# Fitting a minibinder to a bacterial thioesterase domain-containing protein

How can a small protein grip a surface crowded with positive charge? This site on a bacterial thioesterase domain-containing protein is rich in arginine and lysine, with nonpolar side chains scattered among them on strands and loops. Charged groups are well solvated, so a binder must compensate for the water it displaces.

The target sequence is: MTYQFIHSFQVRDYECDLQGIVNNAVYQNYMEHTRHEFLLSRGVDFAALSAEGVDLVVVRAEIDYKKPLRPGDRFYVGLNGRMKDRVRFEFEQVIHLESDDSVCTSARIIGTGMNAKGRPGIPKDLVAKLFN

The starting binder, 69 residues long, is: GEDDDFLNSPEEQAEFREDKPELIEAFRSGDEDLREDLFLLSQYMQFPEFRDDPEVRELYDELKRRLSQ

Computed backbone of the complex, before any changes:
């Protein structure tokens, strides 16, 4: 699979539970951080968006946990993004173990922009920066 | 006022009006999750341009009917 963007990580001990694997909630943090880094790579600054009155929000996350990550594992998150329709963006994010390239987690993330009055939608100039 | 200070810029207002047909089509063309569609469309229904549009109202009612089945 070819990804538009990749970000690499290493599991930190405090991310793991008493059973010695990464807590499921932490996987969303890895994916969120990867989305943040992708936006930065496309010149999108969250502070500037917020000052212009646009907050990017996730409205649905579909996550499949296939293989656990363990203390010290090195992994990467691949990301592909597109507009799903005029209202919503979609990210496909997949977590791979570096050692053998096996899939640990796959996810489909659906989001939109929201202004302070609660109106959904993503400005066209932002669409161009992120998805063209 | 804070409410007044948060009004969209003229450019954003114009973009919103130009986008309306495509925004409506996003909810008409079908989606895998009626709850997601209904949530998002309900946010647009806070605005008179959508709430008072018979086409949007009919779409909103149709989504509600499908979800309740």
């Amino acid at each position: 699979m070819t990804y538009q963007f990749i970000h690499s990580f290493q599991v930190r001990d405090y991310e793991c539970d008493l059973q010695g694997i990464v807590n499921n909630a932490v996987y969303q943090n890895y994916m969120e951080h990867t989305r943040h880094e992708f936006l930065l790579s496309r010149g999108v600054d969250f502070a500037a968006l917020s000052a212009e009155g646009v907050d990017l929000v996730v409205v649905r996350a579909e996550i499949d946990y296939k293989k656990p990550l363990r203390p010290g594992d090195r992994f990467y998150v691949g990301l592909n993004g597109r507009m799903k329709d005029r209202v919503r963006f979609e990210f496909e994010q997949v977590i791979h173990l570096e050692s053998d390239d096996s899939v640990c987690t796959s996810a489909r993330i659906i989001g939109t922009g929201m202004n302070a009055k609660g109106r959904p939608g993503i400005p066209k100039d932002l669409v161009a920066k992120l998805f063209n | 006022g804070e409410d007044d200070d948060f009004l969209n810029s003229p450019e954003e207002q114009a973009e919103f009006r130009e986008d309306k047909p495509e925004l409506i089509e996003a909810f008409r063309s079908g989606d895998e999750d009626l709850r997601e569609d209904l949530f998002l469309l309900s946010q647009y229904m806070q605005f008179p341009e959508f709430r008072d549009d018979p086409e949007v109202r009919e779409l909103y009612d149709e989504l509600k009917r499908r979800l309740s089945q």

All structures and binding effects described here come from computational prediction, and none has been measured. Each variant is made from the parent, meaning the best design up to that point.

## 1. N8S+F27L

What happens with N8S+F27L, given that the binder's loop residue Asn8 has no lasting contact and its Phe27, in helix 1, rests against target Val87?

The variant ranks far lower and is set aside. No reliable bound arrangement emerges, so there are no new contacts to inspect. Leucine may cover Val87 less well than the ring does, but the two substitutions cannot be separated.

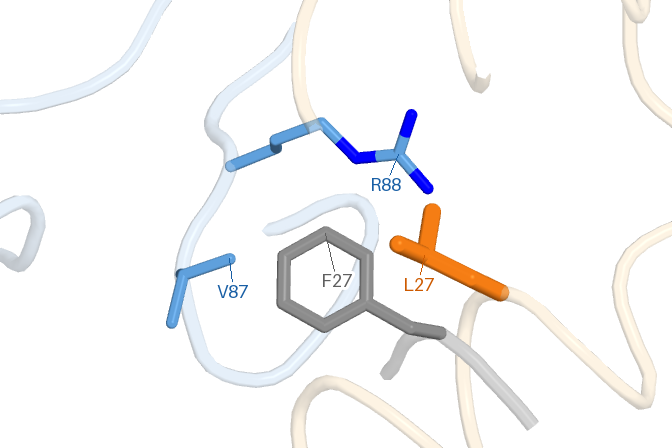
F27L near target Val87 and Arg88, with the old side chain in gray, the new one in orange and target residues in blue. The close-ups each come from a single predicted structure, whose polar contacts are dashed; the description keeps to bonds found in a majority of the models.

## 2. D19M

Binder Asp19, in helix 1, forms salt bridges with target Arg86 and Lys124. How does D19M fare?

Predicted binding is reduced, and the starting design remains the parent. The complex cannot be modelled with confidence. Methionine is uncharged, so the likely cost is the loss of these ion pairs.

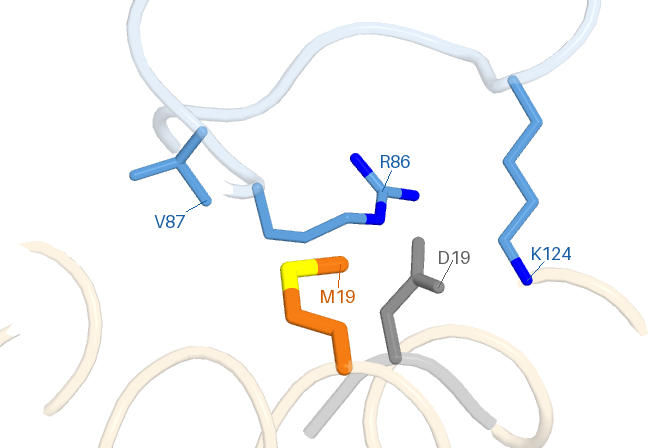
D19M beside target Arg86, Val87 and Lys124.

## 3. F27W

What does F27W do by enlarging the binder ring that lies against target Val87?

It is predicted to be severely damaging, and Phe27 stays. The binder finds no convincing placement. Aromatic character alone appears insufficient, perhaps because tryptophan is too bulky for this space.

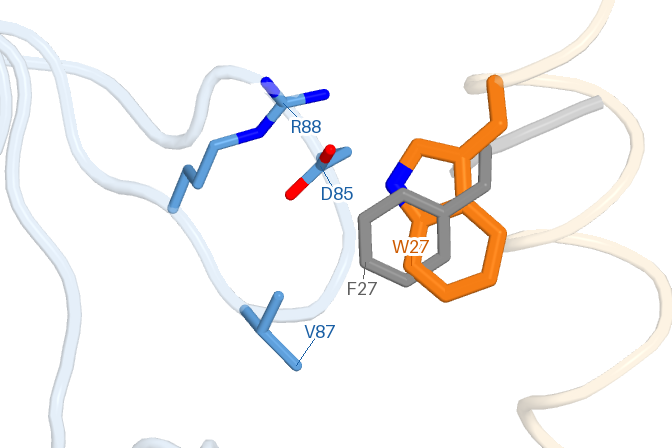
F27W with target Asp85, Val87 and Arg88.

## 4. E36R+F47L

Binder Glu36, in helix 2, touches target Val59 and pairs with Arg60, Lys84 and Arg88. Binder Phe47, in a loop, lies along target Lys117, Gly118 and Arg119. What follows from E36R+F47L?

The pair comes out behind in the prediction and is dropped. Its binding geometry is uncertain. Arginine probably repels the glutamate's former partners, although the smaller side chain at position 47 may also matter.

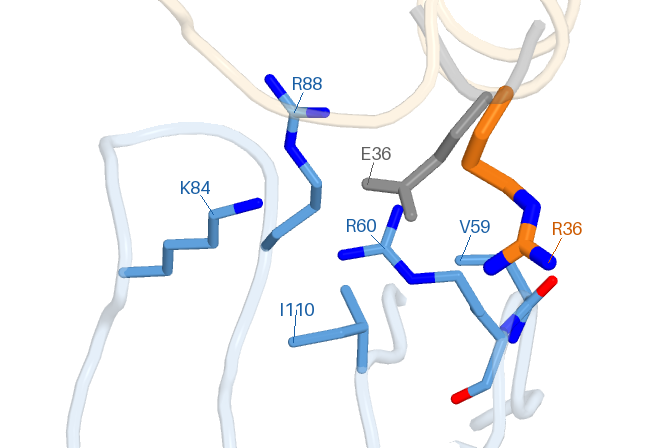
E36R, laid onto the earlier design's pose, among target Val59, Arg60, Lys84, Arg88 and Ile110.

## 5. E36K

What if E36K alone reverses the binder charge facing target Arg60, Lys84 and Arg88?

Predicted binding is greatly reduced, so the parent keeps Glu36. No dependable complex is found. This time the effect belongs to position 36, where lysine presumably turns attraction to a basic cluster into repulsion.

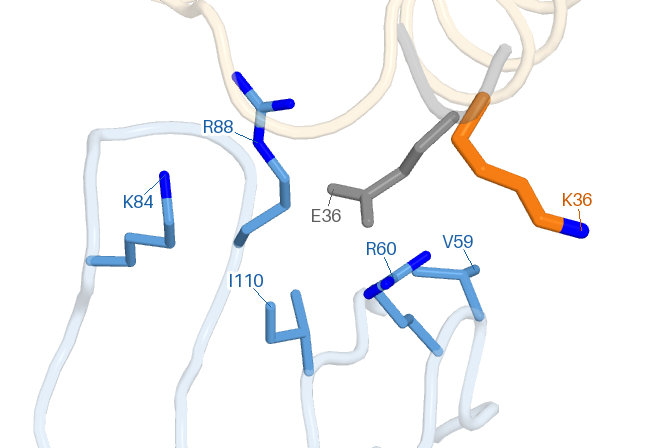
E36K and target Val59, Arg60, Lys84, Arg88 and Ile110.

## 6. D31G

The binder's loop residue Asp31 bridges to target Lys84 and Arg88 while sitting near the like-charged target Asp85. What comes of removing its side chain with D31G?

The substitution is predicted to be advantageous, and this variant becomes the parent. Gly31 only grazes Lys84 and Arg88, while elsewhere binder Glu12 gains a salt bridge with target Lys117, and binder Glu15 with target Arg119. Less repulsion from Asp85, or a more flexible loop, may let the binder settle differently.

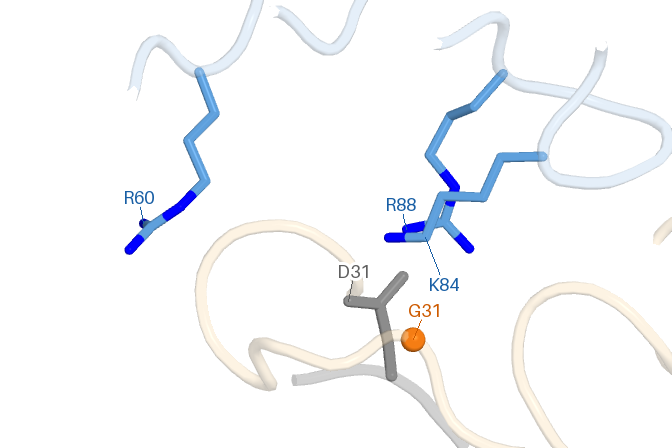
D31G near target Arg60, Lys84 and Arg88.

## 7. G31D+D37E

Binder Gly31 scarcely reaches target Lys84 and Arg88, and binder Asp37, in helix 2, pairs with that arginine. How does G31D+D37E compare?

It ranks lower, and neither substitution is kept. Asp31 bridges to Lys84 and Glu37 to Arg88, but binder Asp33 loses its bridge to target Arg60, and binder Glu36 loses target Val59 and Arg88. The added side-chain bulk and charge may disturb neighboring pairs, though each substitution's share is unknown.

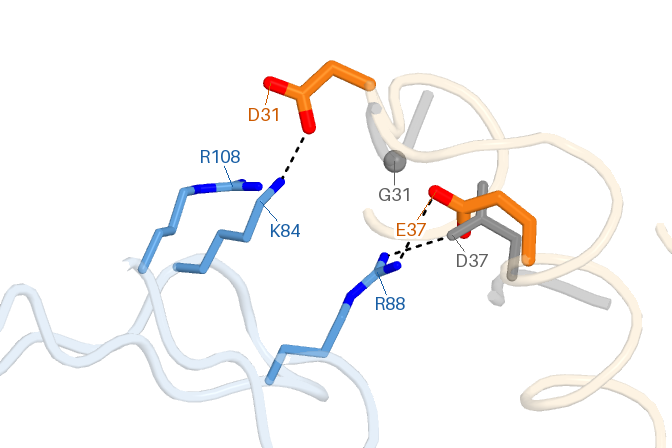
G31D+D37E with target Lys84, Arg88 and Arg108.

## 8. E15K+E32Q

What is the effect of E15K+E32Q, when binder Glu15 in helix 1 pairs with target Arg119, and binder Glu32 in the loop with target Arg108?

Predicted binding is reduced, leaving the parent in place. Lys15 hardly meets Arg119, and Gln32 only brushes target Lys84 and Arg108. The lost salt bridges are a plausible cause, but either substitution could dominate.

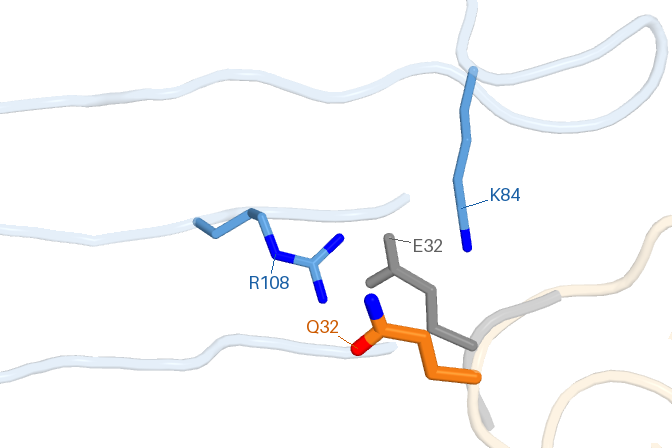
E32Q beside target Lys84 and Arg108.

## 9. Q43G

Binder Gln43, in helix 2, leans on target Pro120. What changes with Q43G?

The substitution is predicted to be tolerated, with no clear gain, so Gln43 stays. Glycine makes only marginal contact with target Gly118 and Pro120, which suggests that the glutamine's packing contributes little.

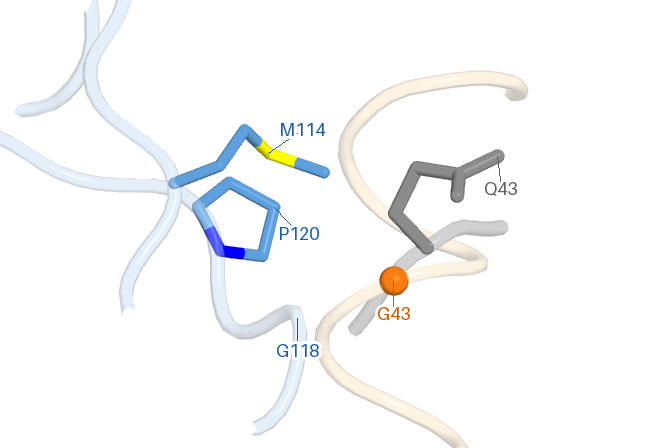
Q43G near target Met114, Gly118 and Pro120.

## 10. S9D+F16L

In this parent, neither the binder's loop residue Ser9 nor its helix 1 residue Phe16 touches the target consistently. How does S9D+F16L turn out?

It comes out ahead in the prediction, and both substitutions are carried forward. Asp9 pairs with target Lys117, and Leu16 lies against target Arg119. Binder Glu12 switches from Lys117 to Arg119, binder Asp19 also reaches Arg119, and binder Leu23 meets target Arg86, although the backbone hydrogen bond from binder Ala26 to target Arg88 is lost. Fuller engagement of the basic loop probably explains the gain, which belongs to the pair.

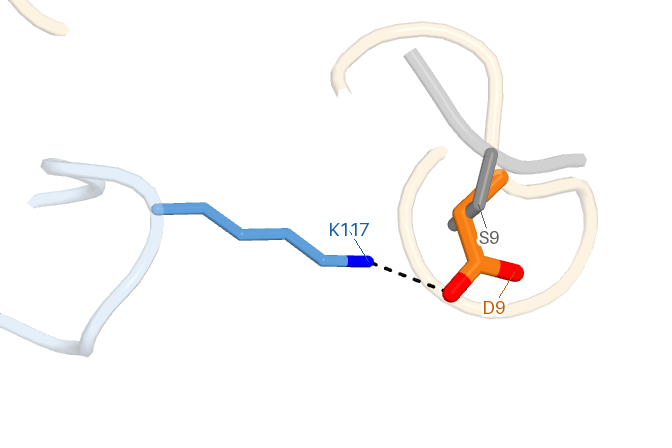
S9D and target Lys117.

## 11. E12Q

Binder Glu12, in helix 1, hydrogen-bonds to target Asn115 and forms a salt bridge with Arg119. What happens when E12Q keeps its shape but removes its charge?

The variant ranks lower and is discarded. Gln12 holds Arg119 by a hydrogen bond only. Binder Asp9 loses target Lys117, and binder Tyr44 loses its packing against target Val87 and Arg119, though the Ala26 backbone bond returns. The charge seems to help position this whole region.

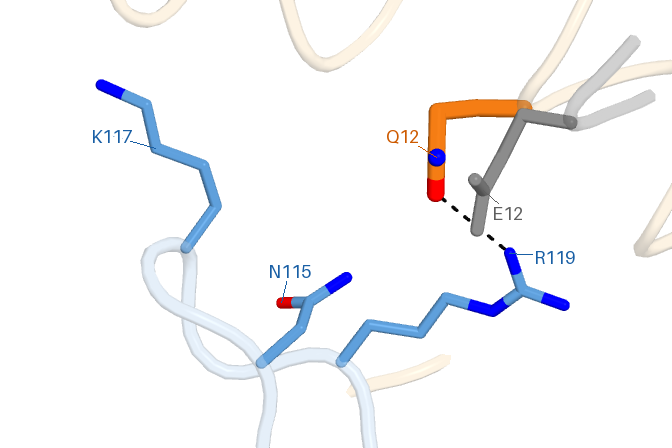
E12Q with target Asn115, Lys117 and Arg119.

## 12. Y44L

Binder Tyr44, in helix 2, contacts target Val87, Arg119 and Pro120 and hydrogen-bonds to the proline's backbone. What does Y44L do here?

Predicted binding is essentially unchanged, and the parent is retained. Leu44 keeps only Pro120, which binder Leu40 stops touching. Meanwhile, binder Phe6 and Ala26 gain backbone hydrogen bonds to target Lys117 and Arg88 respectively, and binder Glu12 settles against Arg119. These gains may offset the missing ring.

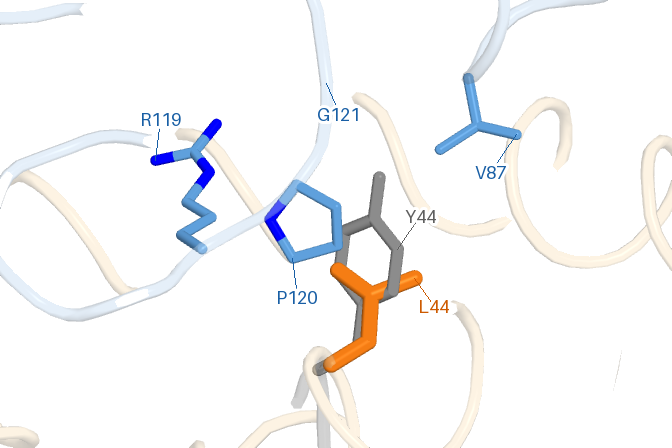
Y44L among target Val87, Arg119, Pro120 and Gly121.

## 13. D9N+Y44L

What about D9N+Y44L, which again removes the ring beside target Pro120 and also neutralizes binder Asp9, the partner of target Lys117?

This combination is predicted to be damaging and is not adopted. Asn9 makes little contact with Lys117, while Leu44 again touches only Pro120. Since Y44L alone is tolerated in the same parent, the lost charge is the likelier cause, at least alongside Leu44.

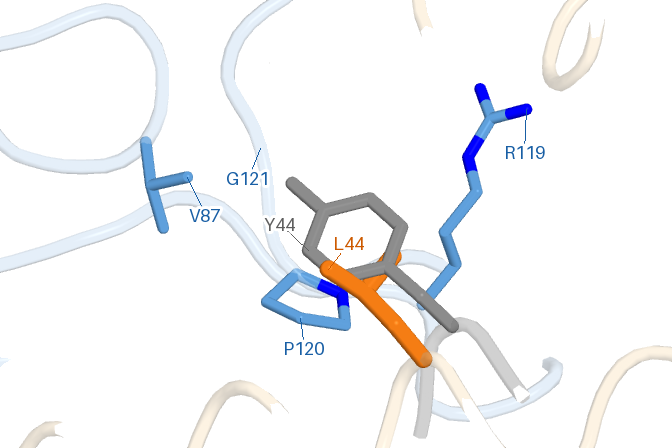
The Y44L substitution of this pair, with target Val87, Arg119, Pro120 and Gly121.

## 14. Y44F

How does the binder respond when Y44F removes just the hydroxyl that bonds to the backbone of target Pro120?

It ranks about level with the parent, which keeps Tyr44. Phe44 preserves the packing against target Val87, Arg119 and Pro120, and binder Ala26 gains contact with Val87. The hydrogen bond therefore appears dispensable.

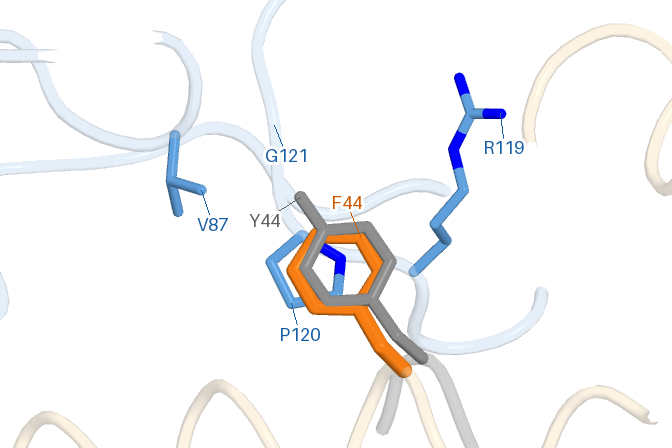
Y44F beside target Val87, Arg119, Pro120 and Gly121.

## 15. L16Y+F27P

In binder helix 1, Leu16 rests on target Arg119 and Phe27 on target Val87. What results from L16Y+F27P?

The variant falls far behind in the prediction and is dropped. It cannot be placed reliably on the target. Proline removes the ring and may distort the helix, which would fit the other losses involving position 27, but a contribution from Tyr16 cannot be excluded.

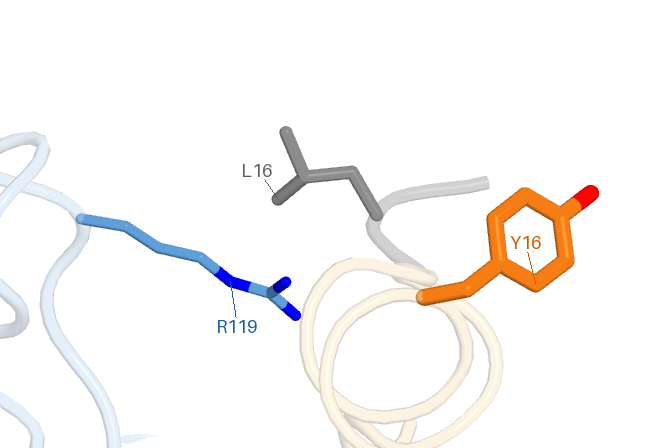
L16Y, laid onto the earlier design's pose, next to target Arg119.

## 16. Y44R

What if Y44R puts a positive side chain where the binder's ring meets target Val87, Arg119 and Pro120?

Predicted binding is sharply reduced, and Tyr44 remains. No trustworthy complex emerges. Because leucine and phenylalanine are both tolerated, the probable problem is placing a charge against nonpolar surface and close to Arg119.

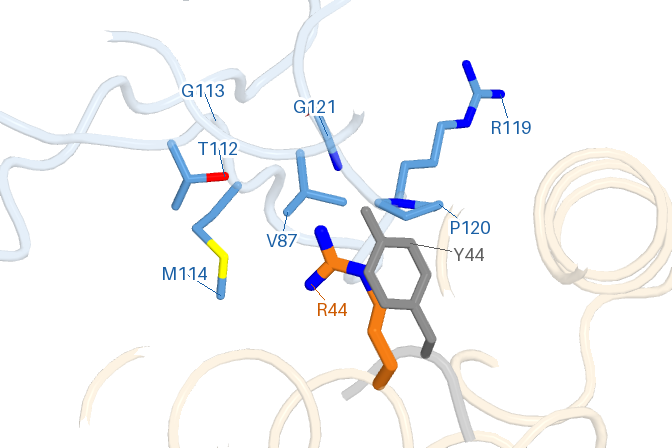
Y44R with target residues including Val87, Met114, Arg119 and Pro120.

## 17. L7F+Q43K

The binder's loop residue Leu7 just brushes target Lys117, and its Gln43 lies against target Pro120. Where does L7F+Q43K rank?

It ranks higher and becomes the parent. Phe7 and Lys43 make much the same contacts as their predecessors, so local contacts do not explain the result. Elsewhere, binder Phe6 gains a backbone hydrogen bond to Lys117, and binder Glu12 takes over that lysine's salt bridge from Asp9 while packing against target Arg119. A small repositioning may be responsible, and neither substitution can be credited alone.

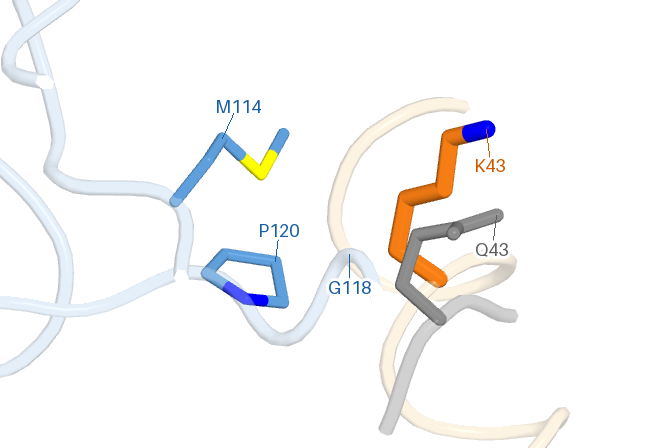
Q43K near target Met114, Gly118 and Pro120.

## 18. D19P+Y44F

Binder Asp19 pairs with target Arg86 and Lys124, while binder Tyr44 contacts target Val87, Arg119 and Pro120. What does D19P+Y44F bring?

It is predicted to be strongly damaging, and the parent stands. The bound geometry is unresolved. Y44F is tolerated in an earlier parent, so suspicion falls on Pro19, which removes the charge, as methionine does, and may also disrupt helix 1.

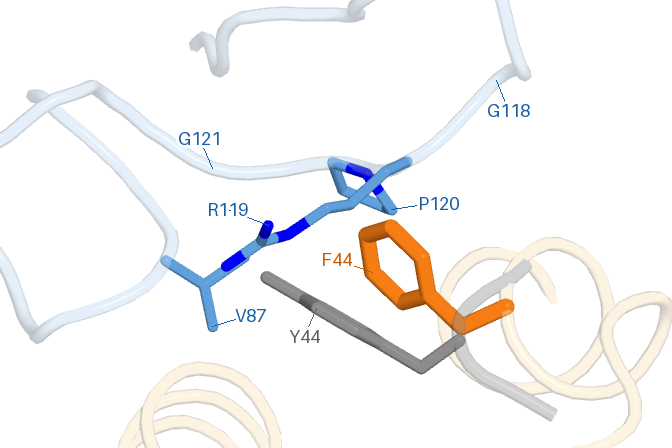
Y44F, laid onto the earlier design's pose, with target Val87, Gly118, Arg119, Pro120 and Gly121.

## 19. L23I

Binder Leu23, in helix 1, sits against target Arg86. What happens when L23I moves the side chain's branch point?

Predicted binding is improved, and the substitution is kept. Ile23 contacts target Val87 instead, while binder Phe7 gains packing against target Lys117, and binder Phe39 against target Met114. Isoleucine's shape may suit the valine and let neighboring surfaces fit more closely.

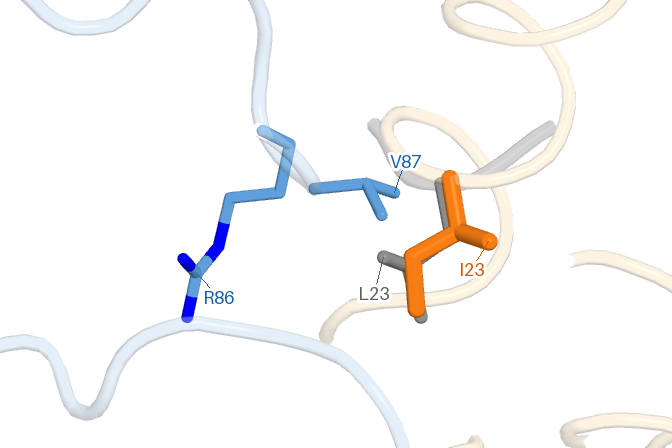
L23I beside target Arg86 and Val87.

## What does this target want from a binder?

The best design carries L7F+S9D+F16L+L23I+D31G+Q43K. It ranks far higher than the start, and its interface is predicted with confidence.

Its sequence is: GEDDDFFNDPEEQAELREDKPEIIEAFRSGGEDLREDLFLLSKYMQFPEFRDDPEVRELYDELKRRLSQ

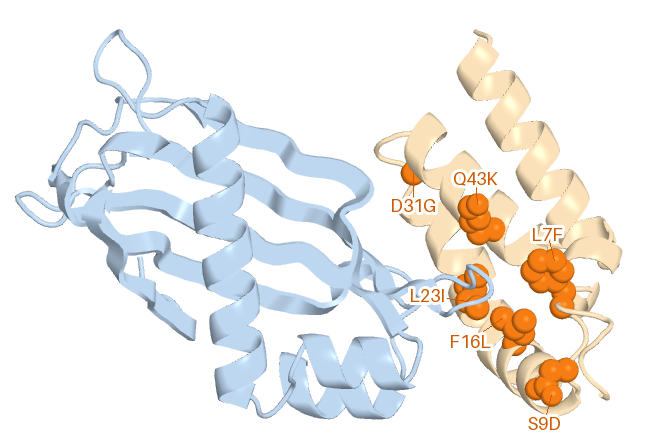
The whole final complex, with the target in pale blue, the binder in pale orange and side chains that differ from the start as orange spheres.

The predictions favor well-placed acidic side chains. The clearest cases are binder Glu12 facing target Lys117 and Arg119, binder Asp19 facing target Arg86 and Lys124, and binder Glu36 in the basic cluster around target Arg88. Binder Glu15, Glu32 and Asp37 add salt bridges, though none is tested alone. More acid is not always favored: at binder position 31, near target Asp85, glycine ranks above aspartate.

They also favor closely fitted nonpolar side chains around target Val87, with isoleucine at binder position 23 and phenylalanine at 27. Beside target Pro120 there is more latitude, since binder position 44 accepts tyrosine, phenylalanine or leucine, and position 43 appears undemanding.

The changes to avoid, according to the predictions, are neutralizing or reversing the key acids, enlarging position 27 to tryptophan, placing arginine at 44 and, on the evidence of paired substitutions only, putting proline into helix 1.